Q: The target is colicin E3, a bacterial protein, with this sequence: MTYIPPPATLAAFPRAVPAKRKTRVSGGGLLKRWKDDEFIYEWDTLHGKVEKYSKKGKHLGEFDPDTGKQTKQADSSRSIEP

The starting binder is a nanobody: QVQLQESGGGLVQAGGSLRLSCAASGRTSDLVSMGWFRQAPGKEREFVATIFWGTGRTYYTDSVKGRFTISRDNAKNTVYLQMNSLKPDDTAVYYCAAAVRGGGTIDKANYYDYWGQGTQVTVSS

The predicted pose of the binder on its target:
């Protein structure tokens, strides 16, 4: 299994700051999380991208952490604890 | 607030190699990426390569993939462009560029906030 570690900061999302981790992963541990005033971001260790969520925890897509380019569309079946 | 100084340019024969350096000074703590553009006479300045501090990822224009390598000194705000298998078409003034923000079109000049003065690379046949 590929594991891609999270960066300390998200260049494309400069106002996002580290936030309390809440999402459990298979094999233990919690995903790296950031927040800004509008969104919640979680690290995707498989693809090396960031998953963006609304403040209510609805999935808004997958984004490149350097460029901010959307790499997957929103998935209405996915949510997280805000 | 950030100054960039390129070095390492010169004349080299086709098939040869050259390493460019770019040192950043000033208020460098806000930099998120540094990279290289080049401009041949009569042409627009074109993207060559960039590296991001946070992820360590590198990005290249297609025409230099496999031949050029951008890297960074872990201890300093210095980036390098190792240029191998040089061709006459690589002849240009090479400019160092730096950005204080991610996101956007990294292969466009207006993405970058600071620029060096340029260093000439000439590849003879």
């Amino acid at each position: 299994m590929t594991y891609i570690p999270p960066p300390a900061t998200l260049a494309a999302f400069p106002r996002a700051v580290p936030a309390k981790r809440k999402t459990r992963v298979s094999g233990g541990g919690l995903l790296k999380r950031w927040k800004d005033d509008e969104f919640i971001y979680e690290w995707d260790t498989l693809h090396g991208k960031v998953e963006k969520y609304s403040k209510k925890g609805k999935h808004l897509g997958e984004f490149d952490p350097d460029t901010g380019k959307q790499t997957k569309q929103a998935d209405s079946s996915r949510s997280i604890e805000p | 607030q950030v100054q960039l100084q390129e070095s390492g340019g010169g004349l080299v024969q086709a098939g040869g190699s050259l390493r460019l350096s770019c040192a950043a000074s000033g208020r460098t703590s806000d930099l998120v990426s540094m990279g290289w553009f080049r401009q041949a006479p009569g042409k627009e300045r074109e993207f060559v390569a960039t590296i991001f501090w946070g992820t360590g990822r590198t990005y290249y224009t297609d025409s230099v993939k496999g031949r050029f390598t951008i890297s960074r000194d872990n201890a300093k705000n210095t980036v390098y462009l190792q240029m191998n298998s040089l061709k006459p078409d690589d002849t240009a003034v090479y400019y160092c560029a730096a950005a204080v923000r991610g996101g956007g079109t990294i292969d466009k000049a207006n993405y970058y906030d600071y620029w060096g003065q340029g260093t000439q690379v000439t590849v003879s046949s």

Where does it sit?

A: On target loops around Pro7, Ala11 to Pro14, and Asp64 to Thr67. Numbering is sequential along each chain, not by an antibody scheme. All structures and binding outcomes here are computational estimates, and none has been measured.

Q: The binder's Ile106, in CDR3, rests against target Thr67. True or false: Ile106Asn would cost some binding.

A: False; predicted binding rises greatly, and this mutant becomes the parent sequence. Asn106 only grazes Thr67, but binder Tyr59 gains a hydrogen bond to target Asp64. Three backbone hydrogen bonds from binder Gly102, Gly103 and Gly104 give way to one, between Gly103 and target Ala11. The benefit may lie in this rearrangement.

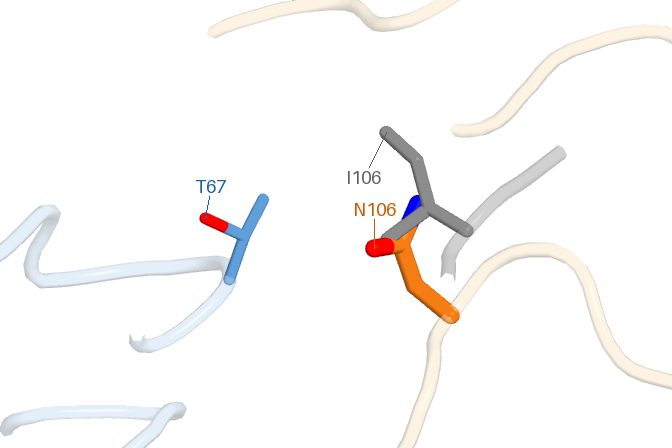
Ile106Asn beside target Thr67, with the old side chain gray, the new one orange and the target blue. Dashes in these pictures mark polar contacts in a single prediction; some don't hold up in repeat predictions, and the text doesn't count them.

Q: Binder Phe52, in CDR2, lies against target Ala11 and Asp66, while binder Tyr111 brushes Ala11. Does binding get worse or better with Phe52Tyr plus Tyr111His?

A: Worse, the predictions say. Tyr52 keeps only the Asp66 contact, His111 has no steady partner, and binder Tyr59 loses its bond to target Asp64. Looser packing around Ala11 may contribute, but neither mutation can be singled out.

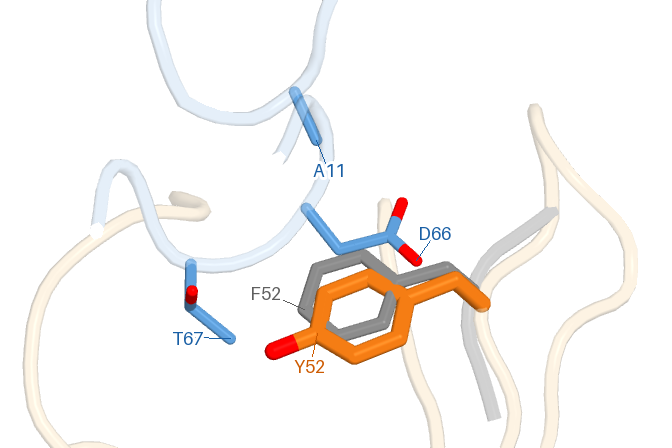
Phe52Tyr with target Ala11, Asp66 and Thr67.

Q: Binder Gly102 skims target Ala11 and Pro14. Would Gly102Val, with Phe52Lys replacing the ring on Ala11 and Asp66, tighten or loosen the grip?

A: Loosen it sharply in the model, leaving no reliable bound structure. Losing the aromatic ring is a plausible cause, though valine may also crowd the loop.

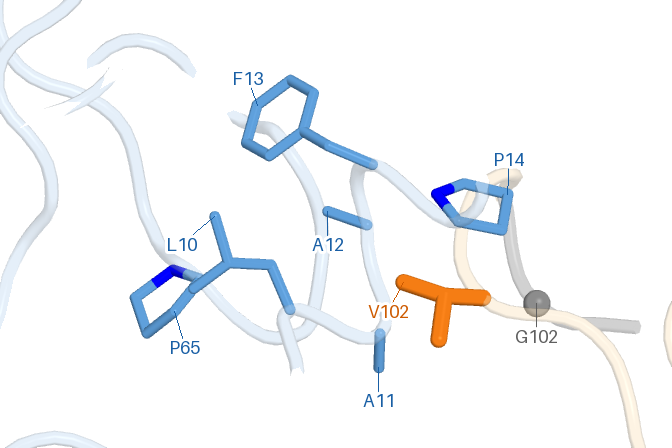
Gly102Val overlaid on the parent's pose, near target Ala11, Pro14 and Pro65.

Q: Binder Gly104 has only a faint contact with target Thr67. Does Gly104Tyr favour binding or disfavour it?

A: It strongly disfavours predicted binding, and the binder cannot be placed with confidence. So faint a contact does not explain that; perhaps the loop needs glycine's backbone freedom.

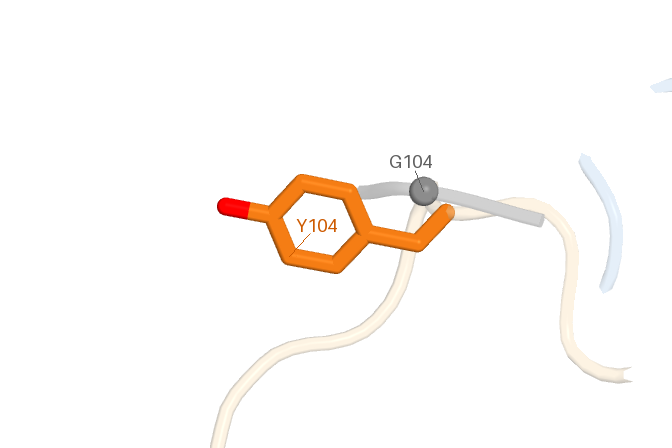
Gly104Tyr overlaid on the parent's pose, with no target residue close enough to draw.

Q: If Phe52Asn alone removed the ring from target Ala11 and Asp66, would you call the result a stronger or weaker binder?

A: Much weaker, by prediction, with no dependable pose. A small polar amide probably cannot replace the ring's broad packing surface.

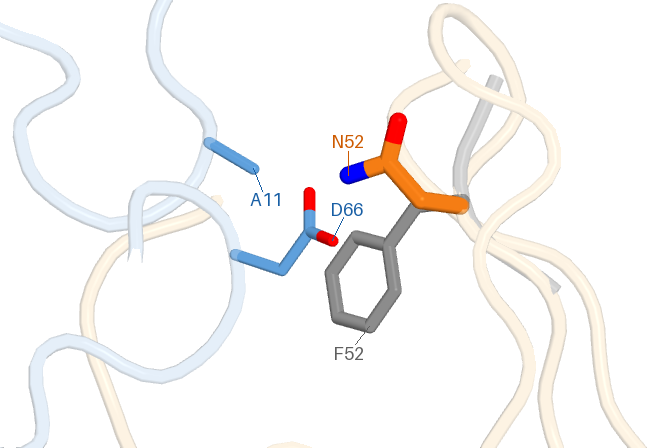
Phe52Asn overlaid on the parent's pose, with target Ala11 and Asp66.

Q: Binder Arg57 hydrogen-bonds to the backbone of target Gly48, near the similarly positive Lys49. Is binding lower or higher after Arg57Asp, together with Gly104Ser beside target Thr67?

A: Far lower, as computed, and no clear pose emerges. Aspartate might be repelled by target Asp64 and Asp66, or serine might disturb the glycine loop.

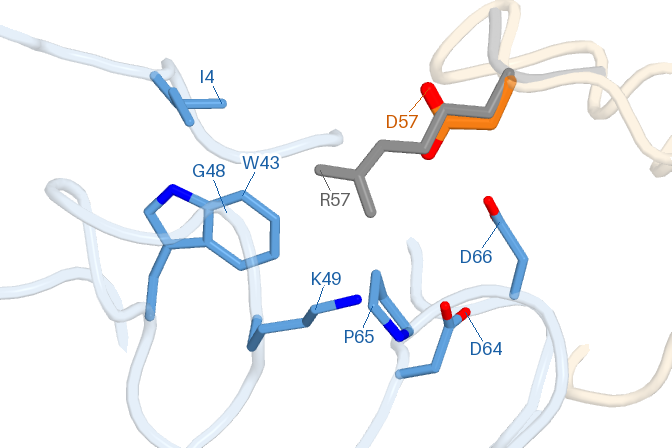
Arg57Asp overlaid on the parent's pose, near target Gly48, Lys49, Asp64 and Asp66.

Q: True or false: Gly102Leu, at the glycine skimming target Ala11 and Pro14, would cost some binding.

A: True, predicted binding falls. Leucine does pack against both residues, but binder Val32 loses its contact with Ala11. The added bulk may displace existing packing.

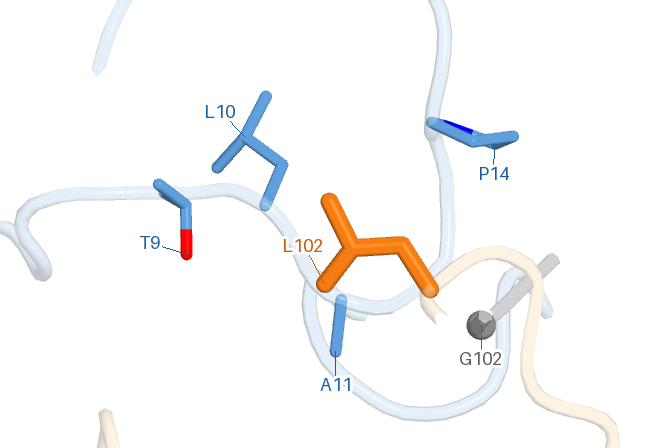
Gly102Leu with target Thr9, Leu10, Ala11 and Pro14.

Q: Binder Arg101 lightly touches target Pro14, as binder Asn106 does target Thr67. Does binding get worse or better with Arg101Val plus Asn106Glu?

A: Much worse is the prediction, with no trustworthy structure. Those light contacts explain little. The mutant loses a positive charge and gains a negative one, which may suit this acidic site poorly.

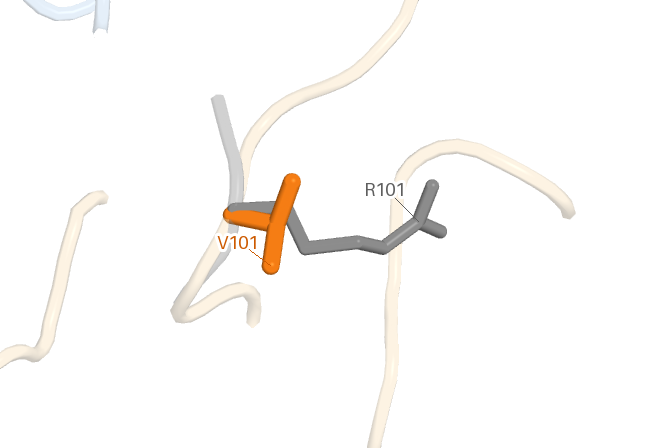
Arg101Val overlaid on the parent's pose, with no target residue within drawing range.

Q: Binder Tyr59 hydrogen-bonds to target Asp64 and Asp66 and leans on Asp66 and Thr67. Would Tyr59Ser tighten or loosen the grip?

A: Loosen it, in the model. Serine makes no steady contact, and the binder shifts, its Arg57 leaving target Gly48 for a salt bridge with Asp64. Serine keeps a hydroxyl but presumably lacks the reach to use it.

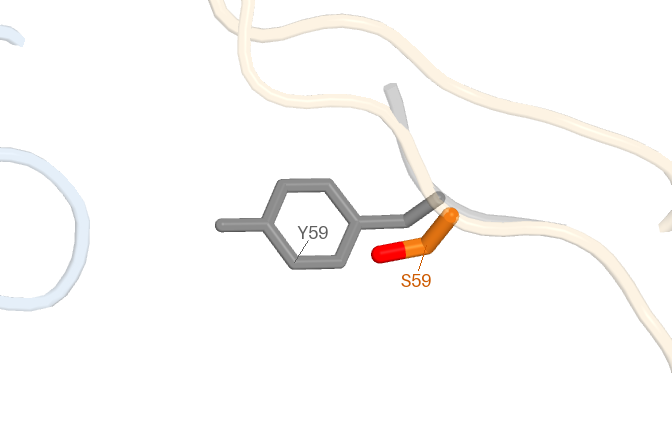
Tyr59Ser with the parent overlaid on the mutant's pose, and no target residue close enough to draw.

Q: Binder Thr55 packs against target Pro7 and Asp66 and hydrogen-bonds to Asp66. Would Thr55Lys, with Tyr59Glu replacing that aspartate-binding tyrosine, make a stronger or weaker binder?

A: A far weaker one is predicted, without a credible pose. Two hydrogen-bond donors to Asp66 are replaced at once, and glutamate probably faces repulsion there.

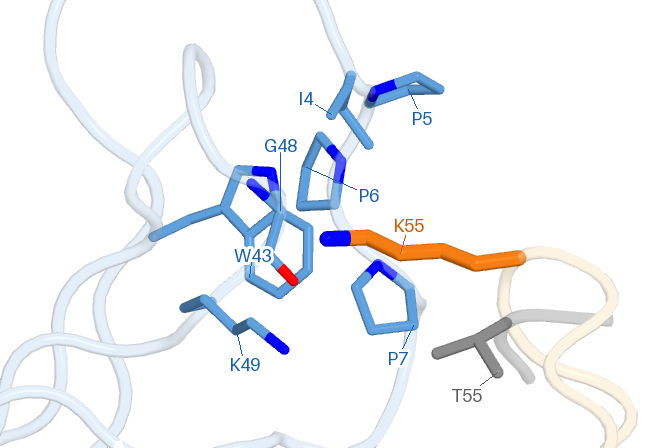
Thr55Lys overlaid on the parent's pose, near target Ile4, Pro7, Trp43 and Lys49.

Q: Binder Gly103 shares a backbone hydrogen bond with target Ala11. Is binding lower or higher after Gly103Asp?

A: Much lower, as modelled, and the placement becomes uncertain. Such a close backbone approach may leave no room for a charged side chain.

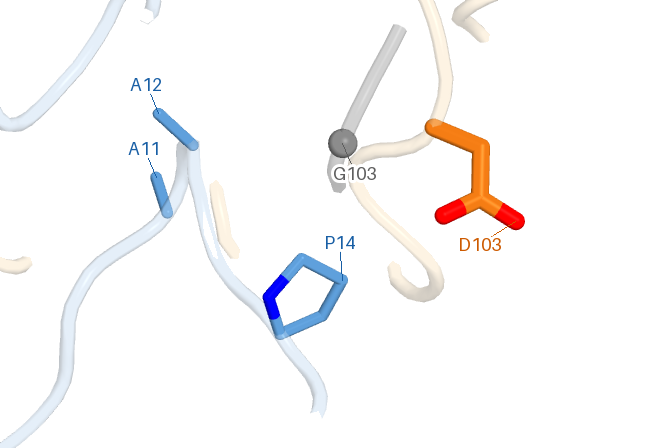
Gly103Asp overlaid on the parent's pose, with target Ala11, Ala12 and Pro14.

Q: True or false: Arg57Ile, replacing the arginine bonded to target Gly48 near Lys49, would cost some binding.

A: True; the predicted loss is large, with no reliable pose. Isoleucine removes the like charge, but its branched, nonpolar side chain cannot hydrogen-bond, which this position seems to need.

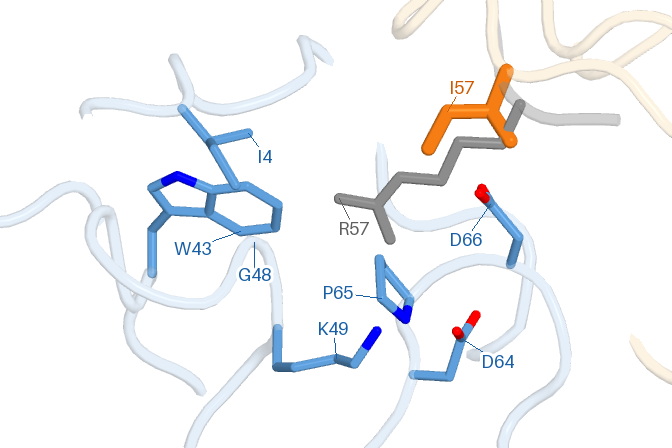
Arg57Ile near target Trp43, Gly48, Lys49 and Asp66.

Q: The parent sequence still has Phe52 on target Ala11 and Asp66, and Arg57 bonded to target Gly48. Does Phe52Tyr plus Arg57Asn favour binding or disfavour it?

A: It greatly favours predicted binding, and both mutations join Ile106Asn in the parent sequence. Tyr52 keeps both ring contacts, while Asn57 hydrogen-bonds to Asp66. A neutral donor may satisfy that aspartate while avoiding repulsion from target Lys49, though neither mutation appears alone to settle the credit.

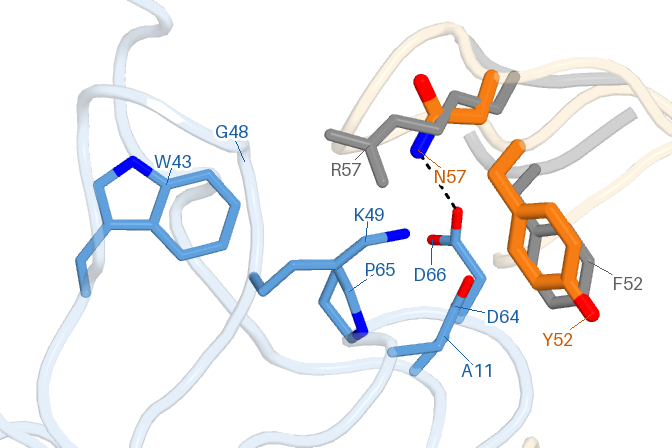
Arg57Asn and Phe52Tyr near target Ala11, Gly48, Lys49 and Asp66.

Q: With binder Asn57 bonded to target Asp66 and binder Arg101 brushing target Pro14, would Asn57Lys plus Arg101Val give a stronger or weaker binder?

A: Much weaker, by prediction, with no convincing pose. Lysine may be too long for asparagine's bond, and it restores a positive charge near target Lys49. Arg101Val could also contribute.

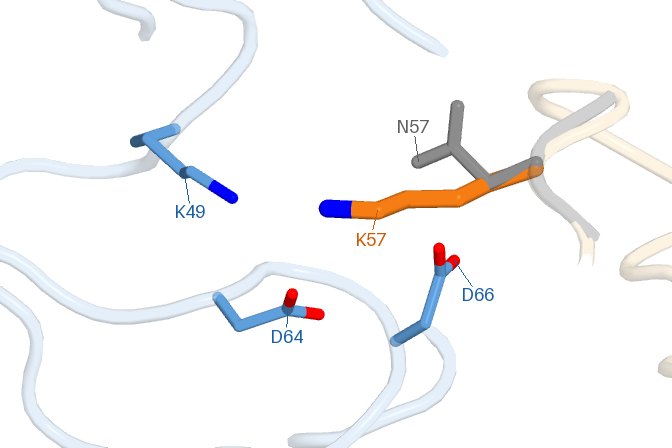
Asn57Lys overlaid on the parent's pose, with target Lys49, Asp64 and Asp66.

Q: Binder Arg101 and Tyr111 only just reach target Pro14 and Asp66, respectively. Is binding lower or higher after Arg101Lys plus Tyr111Val?

A: Neither; it is computed to be essentially the same, so the parent sequence stays. Lys101 still grazes Pro14, and Val111 makes no lasting contact. Both positions seem peripheral, and lysine preserves the charge.

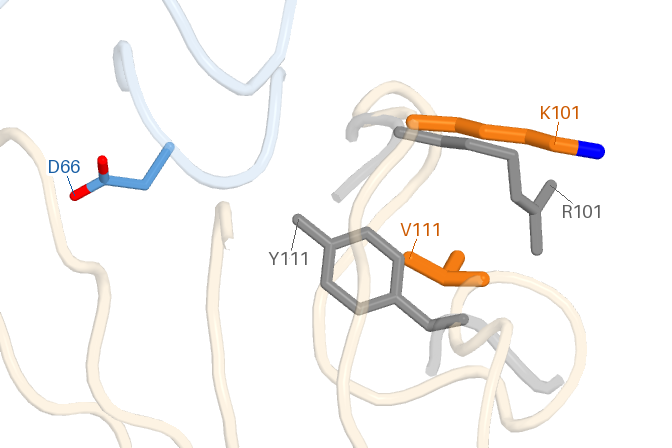
Arg101Lys and Tyr111Val with target Asp66.

Q: True or false: Asn57His, at the asparagine bonded to target Asp66, would cost some binding.

A: True, predicted binding drops. Histidine also hydrogen-bonds to Asp66, so the contacts do not explain the loss. Its larger ring may fit less comfortably.

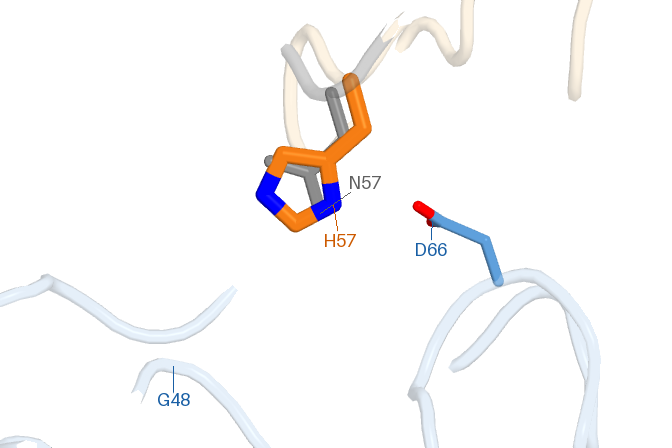
Asn57His with target Gly48 and Asp66.

Q: Binder Tyr52 covers target Ala11 and Asp66, and binder Tyr59 bonds to target Asp64 and Asp66. Does binding get worse or better with Tyr52Arg plus Tyr59Ile?

A: Far worse in the predictions, with no dependable placement. Arginine's attraction to the aspartates apparently cannot make up for losing two rings and Tyr59's hydrogen bonds.

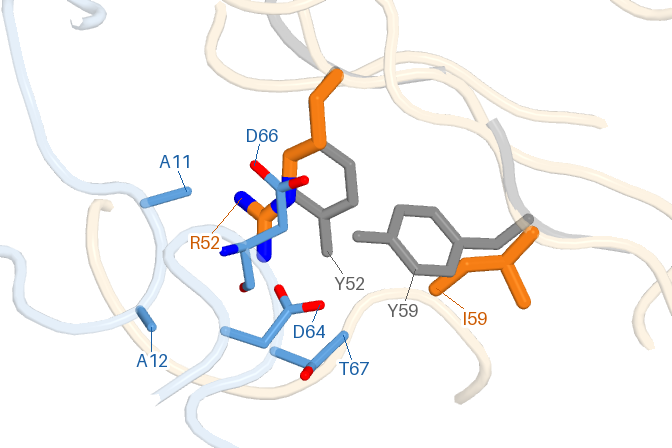
Tyr52Arg and Tyr59Ile overlaid on the parent's pose, near target Ala11, Asp64, Asp66 and Thr67.

Q: Which design comes out best overall?

A: The one carrying Phe52Tyr, Arg57Asn and Ile106Asn. Its interface is confidently modelled, and it is predicted to bind far better than the starting nanobody. Its sequence is: QVQLQESGGGLVQAGGSLRLSCAASGRTSDLVSMGWFRQAPGKEREFVATIYWGTGNTYYTDSVKGRFTISRDNAKNTVYLQMNSLKPDDTAVYYCAAAVRGGGTNDKANYYDYWGQGTQVTVSS

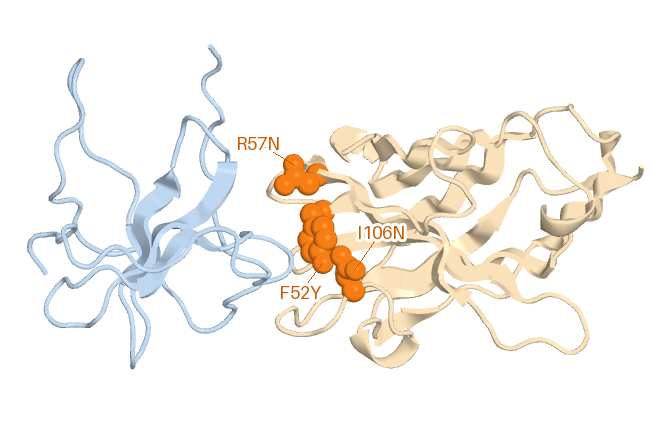
The whole final complex, with the target pale blue, the binder pale orange and the side chains from Phe52Tyr, Arg57Asn and Ile106Asn as orange spheres.

Q: What does this target want from a binder?

A: The predictions favour neutral hydrogen-bond donors gathered around target Asp66: the binder's Thr55, Asn57 and Tyr59, with Tyr59 also reaching target Asp64. They favour an aromatic ring at binder position 52, covering target Ala11 alongside binder Val32. In CDR3, they prefer asparagine to isoleucine at 106, and glycines at 102 to 104, where Gly103 bonds to Ala11's backbone. Positions 101 and 111 tolerate lysine and valine together.

They argue against bulk or charge in that glycine stretch, against losing the rings at 52 or 59, and against a nonpolar residue at 57. Every mutant that adds an acidic residue also has much weaker predicted binding, although most of those carry a second mutation.